The target is a DUF306 domain-containing protein from a Gammaproteobacteria bacterium: MIRYFCFSLLLFFCLNINASSLSNKSIICSTNKFTVKGGFVFTSDNTLDRYNILLNLDTGKQYIKKSSHCYTLINNEYAITEKSIDKGCGKPNSYIDSNSLEYMMLFDEYMLSANCSLFDGDLIEAINNSLIK

The starting design is a 63-residue minibinder: MTPEDRERLIRALEALEELAKEAFAGSISLEEVRERLAEIRAVVEELDPDLLDNIDAFFEVKP

Co-folded model of the target and the binder:
């Protein structure tokens, strides 16, 4: 009886883990090395929108750019493809830890990292408010 | 790729991060940003052109 109860709890727990994706949620991110902010909106179970601040090299204006990418939850990490969806997604080159929400882009010994947190609100507005000043 | 080319690529990515820091802080001119970015893009395009999308995460690229 106790073993059946533990087995049933493990089954529900495993199902809940698989269903606990960030789908339809947003995270806001900032790097430790400089103050530029960004974020992700998980638009489905396998797609997300990445929001970055870009600098226009003709005007000097900062603005937000969206790019859509594929992702997969592998080994408790959201593995995000290097290429955008319209370029065929391709191999992953960056990862978000599903527990800590630490973002890491890796190339050999080089690493860019950021700390992210769940964001409830208008992500674009929040990132815009971090621009200038 | 050779170990030398891998080191060149890592140095280019480190230079990109520093360039972005200075550019977004407004501590260098746009002309200097364009010159340094062109050098970084040339190395990345030669060695791993798939990483050009990562450069575009910081700077607008015009056709």
């Amino acid at each position: 009886m106790i073993r059946y109860f533990c087995f049933s709890l493990l089954l529900f727990f495993c199902l809940n883990i698989n269903a606990s994706s960030l789908s339809n949620k947003s995270i806001i991110c900032s790097t430790n090395k400089f103050t530029v902010k960004g974020g992700f909106v998980f638009t489905s179970d396998n797609t997300l929108d990445r929001y970055n601040i870009l600098l226009n090299l003709d005007t000097g204006k900062q603005y937000i750019k969206k790019s859509s990418h594929c992702y997969t939850l592998i080994n408790n990490e959201y593995a995000i493809t290097e290429k955008s969806i319209d370029k065929g997604c391709g191999k992953p080159n960056s990862y978000i830890d599903s527990n800590s929400l630490e973002y890491m882009m890796l190339f050999d010994e080089y690493m860019l990292s950021a700390n992210c947190s769940l964001f409830d609100g208008d992500l674009i507005e929040a990132i815009n408010n971090s621009l200038i000043k | 790729m050779t170990p030398e080319d891998r080191e060149r690529l890592i140095r280019a990515l480190e230079a990109l991060e520093e360039l972005a820091k200075e550019a977004f802080a407004g501590s260098i001119s746009l002309e200097e940003v364009r010159e340094r970015l062109a050098e970084i893009r040339a190395v990345v395009e030669e060695l791993d052109p798939d990483l050009l999308d990562n450069i575009d995460a910081f700077f607008e690229v015009k056709p």

The site is a set of target strands and their connecting loops. The binder's first helix runs from target Phe107 and Tyr110, past Lys33 and Phe34, to a largely hydrophobic patch around Ile53 and Leu55. Its second helix meets target Leu57 and Gly60, its third lies by target Met105 and Lys87, and its tail forms backbone hydrogen bonds with target Leu55. All structures and binding outcomes here are computed, not measured.

## Design 1: positions 21, 30, 51

Binding-wise, the p.Lys21Ile, p.Leu30Glu, p.Leu51Val variant is predicted to be impaired. The original residues, one per helix, rest against target Phe34, Gly60 and Phe107, respectively. The variant has no reliable pose. A charge beside the target's Leu57 loop may be costly, but the swaps can't be separated.

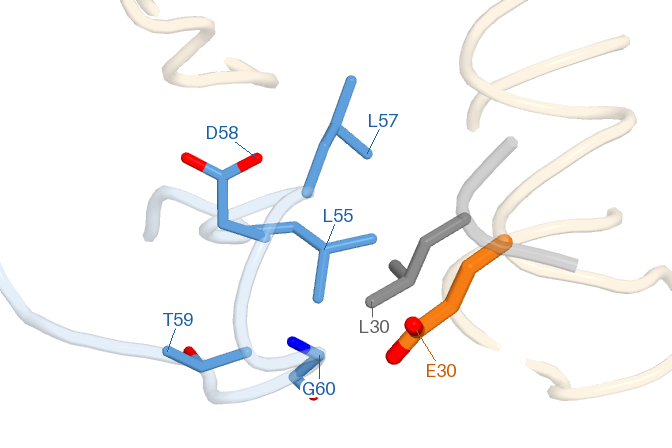
Binder p.Leu30Glu near target Leu57 and Gly60, with the old side chain gray, the new one orange and target residues blue. Only one of the repeated predictions is pictured each time, with dashes for its possible hydrogen bonds; the description keeps to bonds found in a majority of the models.

## Design 2: positions 24, 30, 57

For p.Phe24Leu, p.Leu30Ile and p.Ala57Trp, the computed call is worse. Binder Phe24 normally spreads across target Val36, Ile53, Leu54, Leu55 and Gln62. Leucine may underfill that patch, and tryptophan may crowd a strand that binder Ala57 only grazes, though the variant can't be placed with confidence.

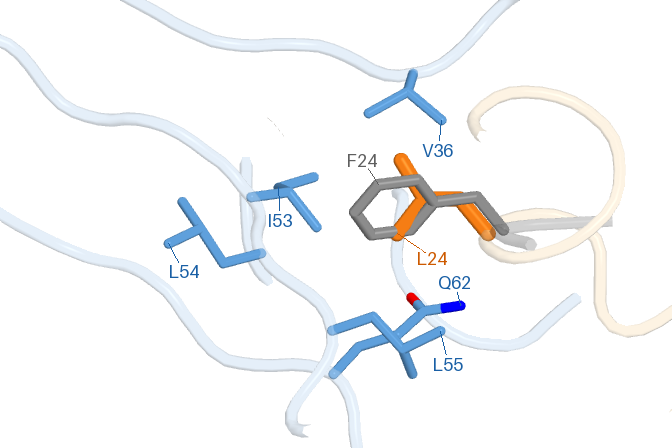
Binder p.Phe24Leu with target Val36, Ile53, Leu55 and Gln62.

## Design 3: positions 14, 30

Should the binder carry p.Glu14Asp and p.Leu30Phe, its affinity is expected to fall. The first swap shortens a side chain lying against target Tyr110, and the second adds bulk at target Gly60. Either could spoil the fit, but no dependable pose shows how.

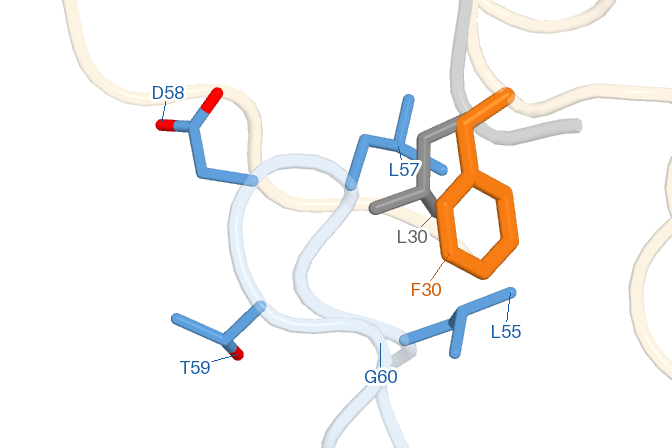
Binder p.Leu30Phe beside target Leu55, Leu57 and Gly60.

## Design 4: positions 13, 53

With p.Leu13Ser and p.Asp53Glu, the binder is predicted to bind about as before. Binder Leu13 sits against target Phe107 and Tyr110, whereas serine only skims Tyr110 and Met111. Binder position 53 trades a salt bridge with target Lys87 for proximity to the like-charged target Glu82. The contacts don't explain why this is tolerated, and the starting sequence remains the working design.

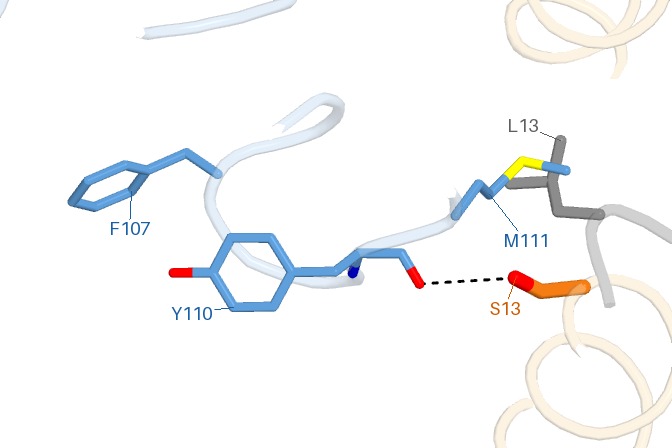
Binder p.Leu13Ser with target Phe107, Tyr110 and Met111.

## Design 5: positions 21, 33

The binder bearing p.Lys21Ile and p.Val33Thr far outperforms the working design in predicted binding. Binder Ile21 keeps lysine's contact with target Phe34 and adds target Lys33. Plausibly, it supplies a nonpolar surface for that lysine's aliphatic stem while removing a nearby positive charge. Binder Thr33 touches target Leu57, as valine does.

Elsewhere, binder Phe24 gains target Phe34 and binder Leu30 gains target Leu57. Isoleucine at 21 also appears in design 1, so it doesn't guarantee a gain. Both swaps carry forward.

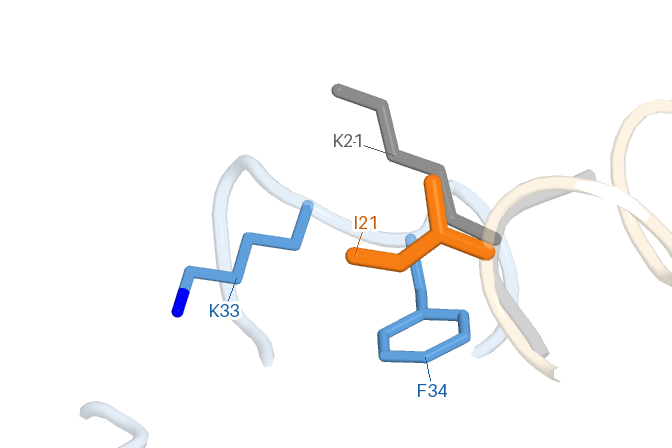
Binder p.Lys21Ile beside target Lys33 and Phe34.

## Design 6: positions 17, 62

Modelled binding of the p.Glu17Asp, p.Lys62Ala variant is impaired. In the first helix, binder Glu17 forms a salt bridge with target Lys33 and a hydrogen bond to target Tyr110. Aspartate keeps the charge but makes neither, suggesting that reach matters. Binder Ala62 gains a backbone hydrogen bond with target Asp58, apparently too little to compensate.

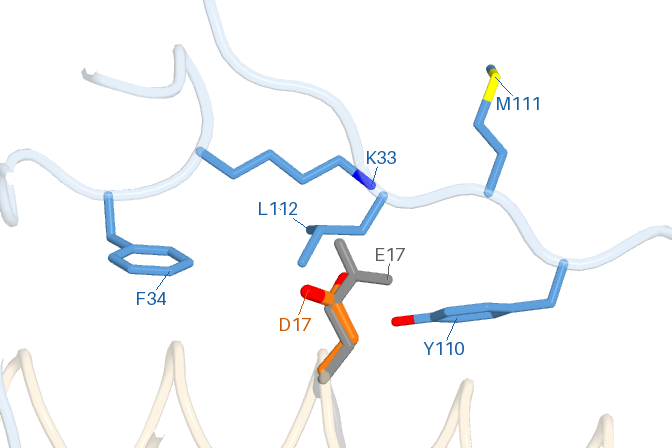
Binder p.Glu17Asp with target Lys33, Phe34 and Tyr110.

## Design 7: positions 6, 24

For p.Arg6Ile with p.Phe24Trp, the predicted call is far worse. Binder Arg6 only brushes target Phe107 and Asp108, while binder Phe24 is surrounded by the hydrophobic patch. That makes the larger ring the likelier culprit, although there is no trustworthy pose to check.

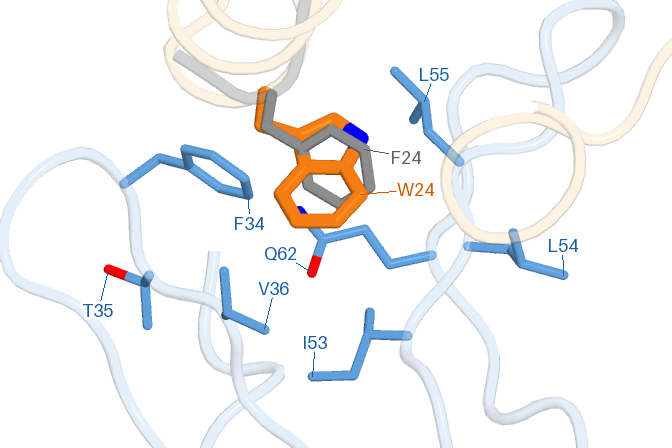
Binder p.Phe24Trp among target Phe34, Val36, Ile53 and Leu55.

## Design 8: positions 30, 48

Give the binder p.Leu30Phe and p.Asp48Ser, and its predicted affinity falls sharply. Binder Phe30 retains leucine's contacts with target Leu57 and Gly60 and adds Leu55. Binder Ser48 loses only a glancing contact with target Phe107. These changes don't account for the drop, a reminder that touching more of the target needn't mean fitting it better.

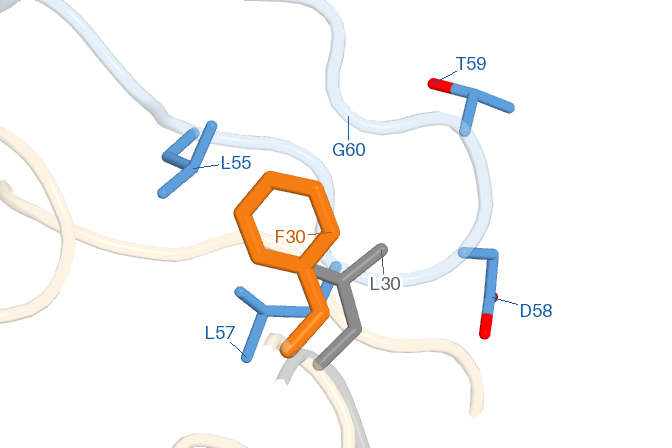
Binder p.Leu30Phe with target Leu55, Leu57 and Gly60.

## Design 9: positions 51, 54, 63

Carrying p.Leu51His, p.Asn54Gln and p.Pro63Gln, the binder is expected to bind much as before. In the third helix, histidine takes over leucine's contact with target Phe107, and the longer glutamine settles against target Met105. Binder position 63 has no stable partner either way. None of the swaps is kept.

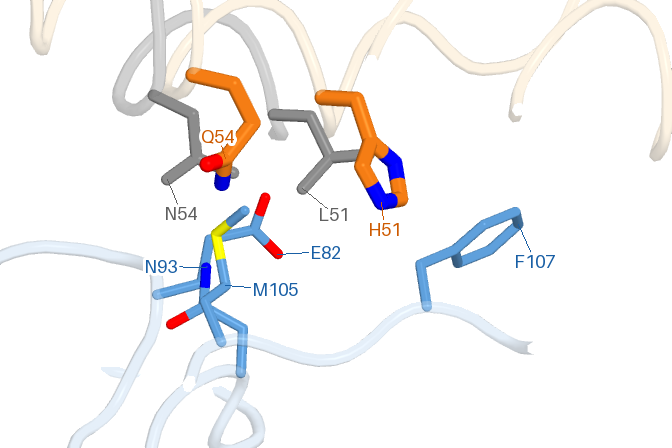
Binder p.Asn54Gln and p.Leu51His near target Asn93, Met105 and Phe107.

## Design 10: positions 17, 30

The binder bearing p.Glu17Val and p.Leu30Gln falls far short of the working design in the prediction. Binder Val17 leans on target Tyr110 but can't replace glutamate's hydrogen bond there or its salt bridge with target Lys33. Binder Gln30 hydrogen-bonds to the backbone of target Leu57 and Gly60, yet gives up packing against Leu57. Both losses probably contribute.

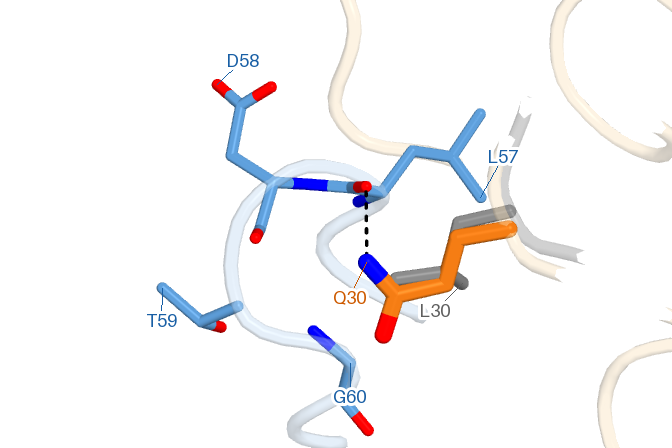
Binder p.Leu30Gln beside target Leu57, Asp58, Thr59 and Gly60.

## Design 11: positions 21, 39, 48

Binding-wise, the p.Ile21Gln, p.Glu39Ala, p.Asp48Arg variant is computed to be impaired. Binder Gln21 holds target Phe34 but lets go of Lys33, while binder positions 39 and 48 make little or no contact before or after. Binder Leu9 and Ile10 also come off target Phe107, so the first helix may be seated less well.

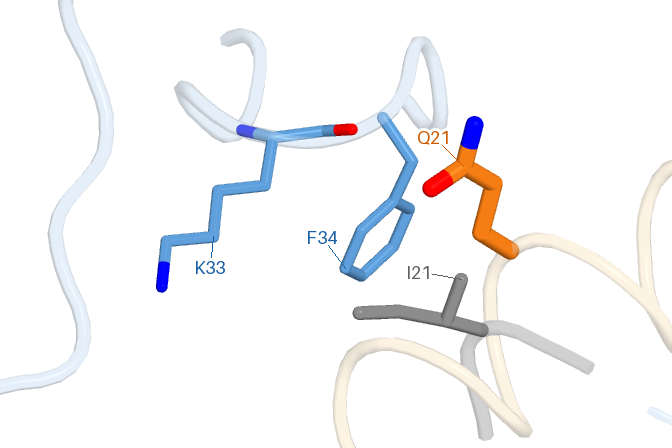
Binder p.Ile21Gln with target Lys33 and Phe34.

## Design 12: positions 21, 60

For p.Ile21Glu and p.Glu60Val, the modelled call is worse. Binder Glu21 still meets target Lys33 and Phe34, but without a salt bridge, and binder Ala20 and Phe24 lose target Phe34. In the tail, Val60 preserves the backbone pairing and contacts target Leu54 and Asn56, but drops the hydrogen bond to target Tyr63. Either region could be responsible.

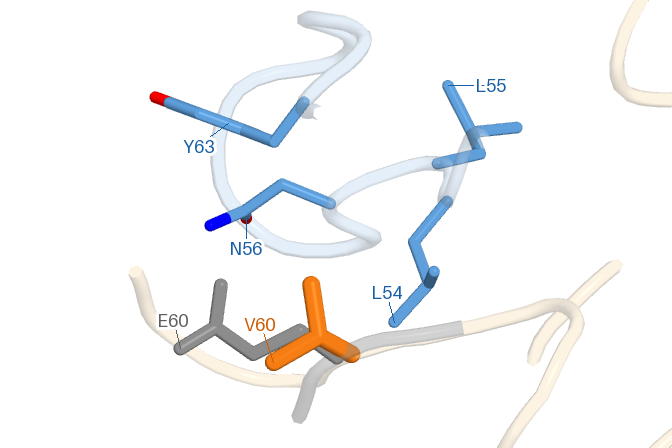
Binder p.Glu60Val with target Leu54, Leu55, Asn56 and Tyr63.

## Design 13: positions 23, 24

Should the binder carry p.Ala23Trp and p.Phe24Trp, its affinity is predicted to fall steeply. Binder Trp23 presses on target Leu55, which alanine hardly reaches, while binder Trp24 leaves target Leu54 and Leu55 and picks up Leu131. Binder Phe58 loses its backbone pairing with target Leu55, and binder Thr33 and Phe59 lose target Leu57. The added bulk seems to dislodge the tail.

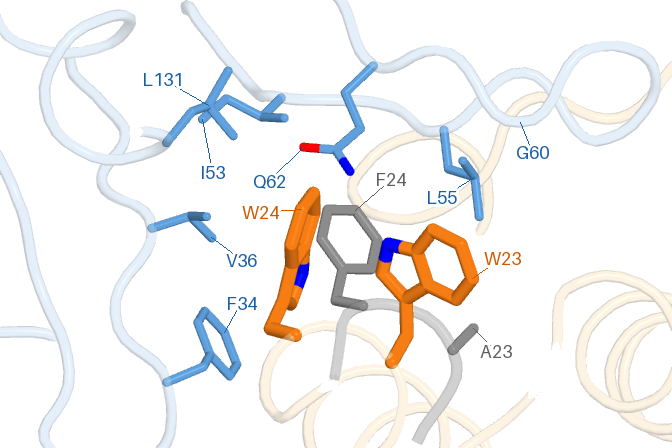
Binder p.Phe24Trp and p.Ala23Trp with target Phe34, Ile53, Leu55 and Leu131.

## Design 14: positions 9, 23, 50

With p.Leu9Val, p.Ala23Val and p.Asp50Arg, the binder is predicted to bind far less readily. The swaps trim a side chain on target Phe107, enlarge one by target Leu55 and reverse a charge near target Glu82 and Lys83. Valine is also a poorer helix former than leucine or alanine. Without a credible pose, the cause stays open.

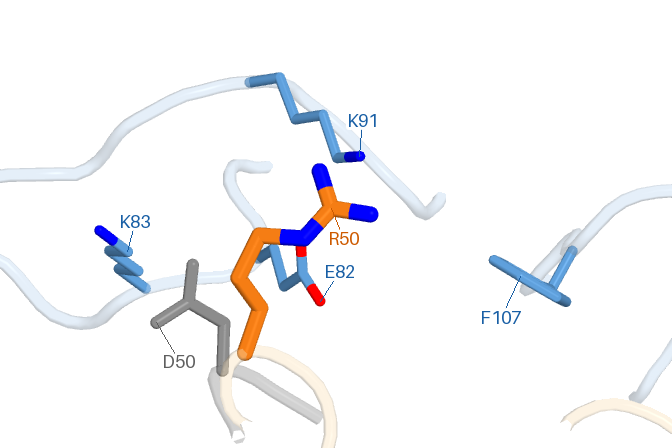
Binder p.Asp50Arg, laid onto the earlier design's pose, near target Glu82 and Lys83.

## Design 15: positions 6, 23, 60

The binder bearing p.Arg6Met, p.Ala23Glu and p.Glu60Arg is predicted to underperform the working design by a wide margin. Binder positions 6 and 23 start with only light contacts, whereas binder Glu60 hydrogen-bonds to target Tyr63. Disturbing that bond, or putting a charge beside target Leu55, could be costly, but the variant's placement is uncertain.

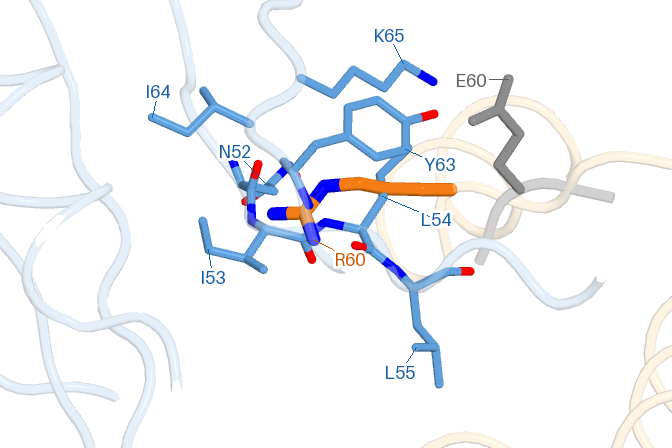
Binder p.Glu60Arg, overlaid on the earlier design's pose, near target Leu55, Tyr63 and Lys65.

## Design 16: positions 30, 50

Predicted binding of the p.Leu30Gln, p.Asp50Asn variant is severely impaired. Binder Gln30 replaces leucine's packing against target Leu57 and Gly60 with hydrogen bonds to their backbone, while binder position 50 stays peripheral near target Glu82. Together with design 10, this suggests that polar bonds here are a poor substitute for leucine's nonpolar fit.

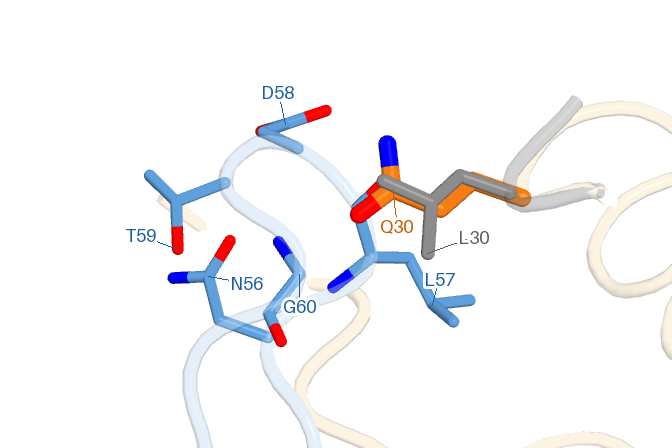
Binder p.Leu30Gln with target Asn56 through Gly60.

## Design 17: positions 9, 54, 57

For p.Leu9Phe, p.Asn54Gln and p.Ala57Gln, the computed call is far better. Binder Phe9 keeps the contact with target Phe107, now aromatic against aromatic, and binder Arg6 joins in as binder Leu51 withdraws. Binder Gln54 hydrogen-bonds to target Glu82, where asparagine only grazes target Asn93 and Met105. Binder Gln57 turns alanine's faint contact with target Asn52 into a backbone hydrogen bond.

No swap is isolated, and Gln54 brings no net gain with its partners in design 9, so the credit goes to the combination. All three are kept.

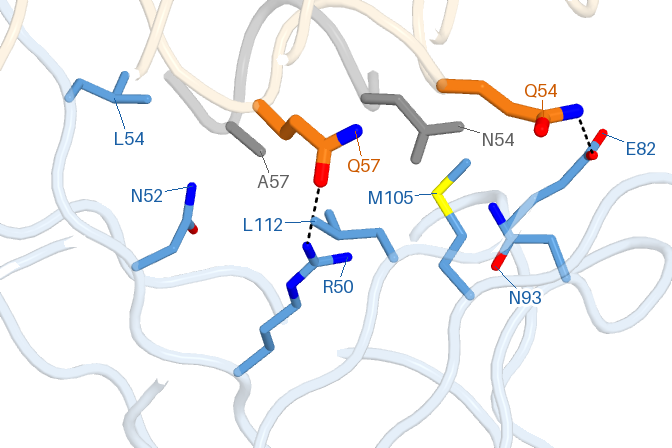
Binder p.Ala57Gln and p.Asn54Gln with target Asn52, Glu82, Asn93 and Met105.

## What the predictions favor

Design 17 is the best overall, with a confidently modelled interface and far better predicted binding than the start. It carries p.Leu9Phe, p.Lys21Ile, p.Val33Thr, p.Asn54Gln and p.Ala57Gln: MTPEDRERFIRALEALEELAIEAFAGSISLEETRERLAEIRAVVEELDPDLLDQIDQFFEVKP

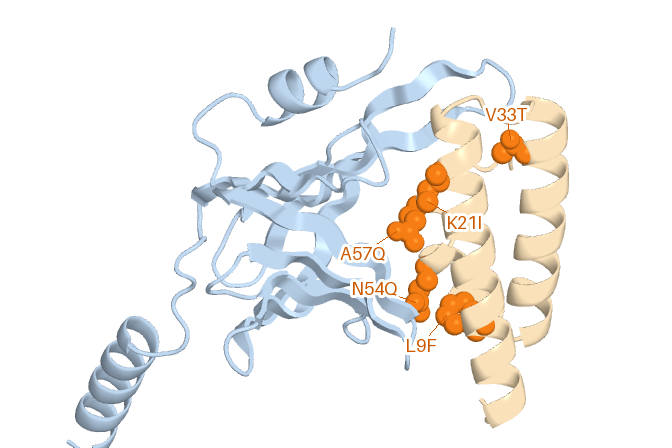
The final complex, with the target pale blue, the binder pale orange and side chains that differ from the start as orange spheres.

Since every design changes several residues, preferences at single positions are inferences. The predictions favor a closely fitted nonpolar face: binder Phe9 on target Phe107, binder Ile21 on target Lys33 and Phe34, binder Phe24 in the patch around target Ile53 and Leu55, and binder Leu30, alongside Thr33, on target Leu57.

Around that face, they favor polar side chains with enough reach: binder Glu17 for target Lys33 and Tyr110, binder Gln54 for target Glu82, and binder Glu60 for target Tyr63. Binder residues 57 to 60 do best lying along the target strand from Asn52 to Leu55, with their backbone hydrogen bonds intact.

The swaps to avoid, by these predictions, are those that shorten binder Glu17, make Ile21 polar, enlarge Ala23, resize Phe24 or replace Leu30, where variants with glutamate, glutamine, isoleucine and phenylalanine all fare worse.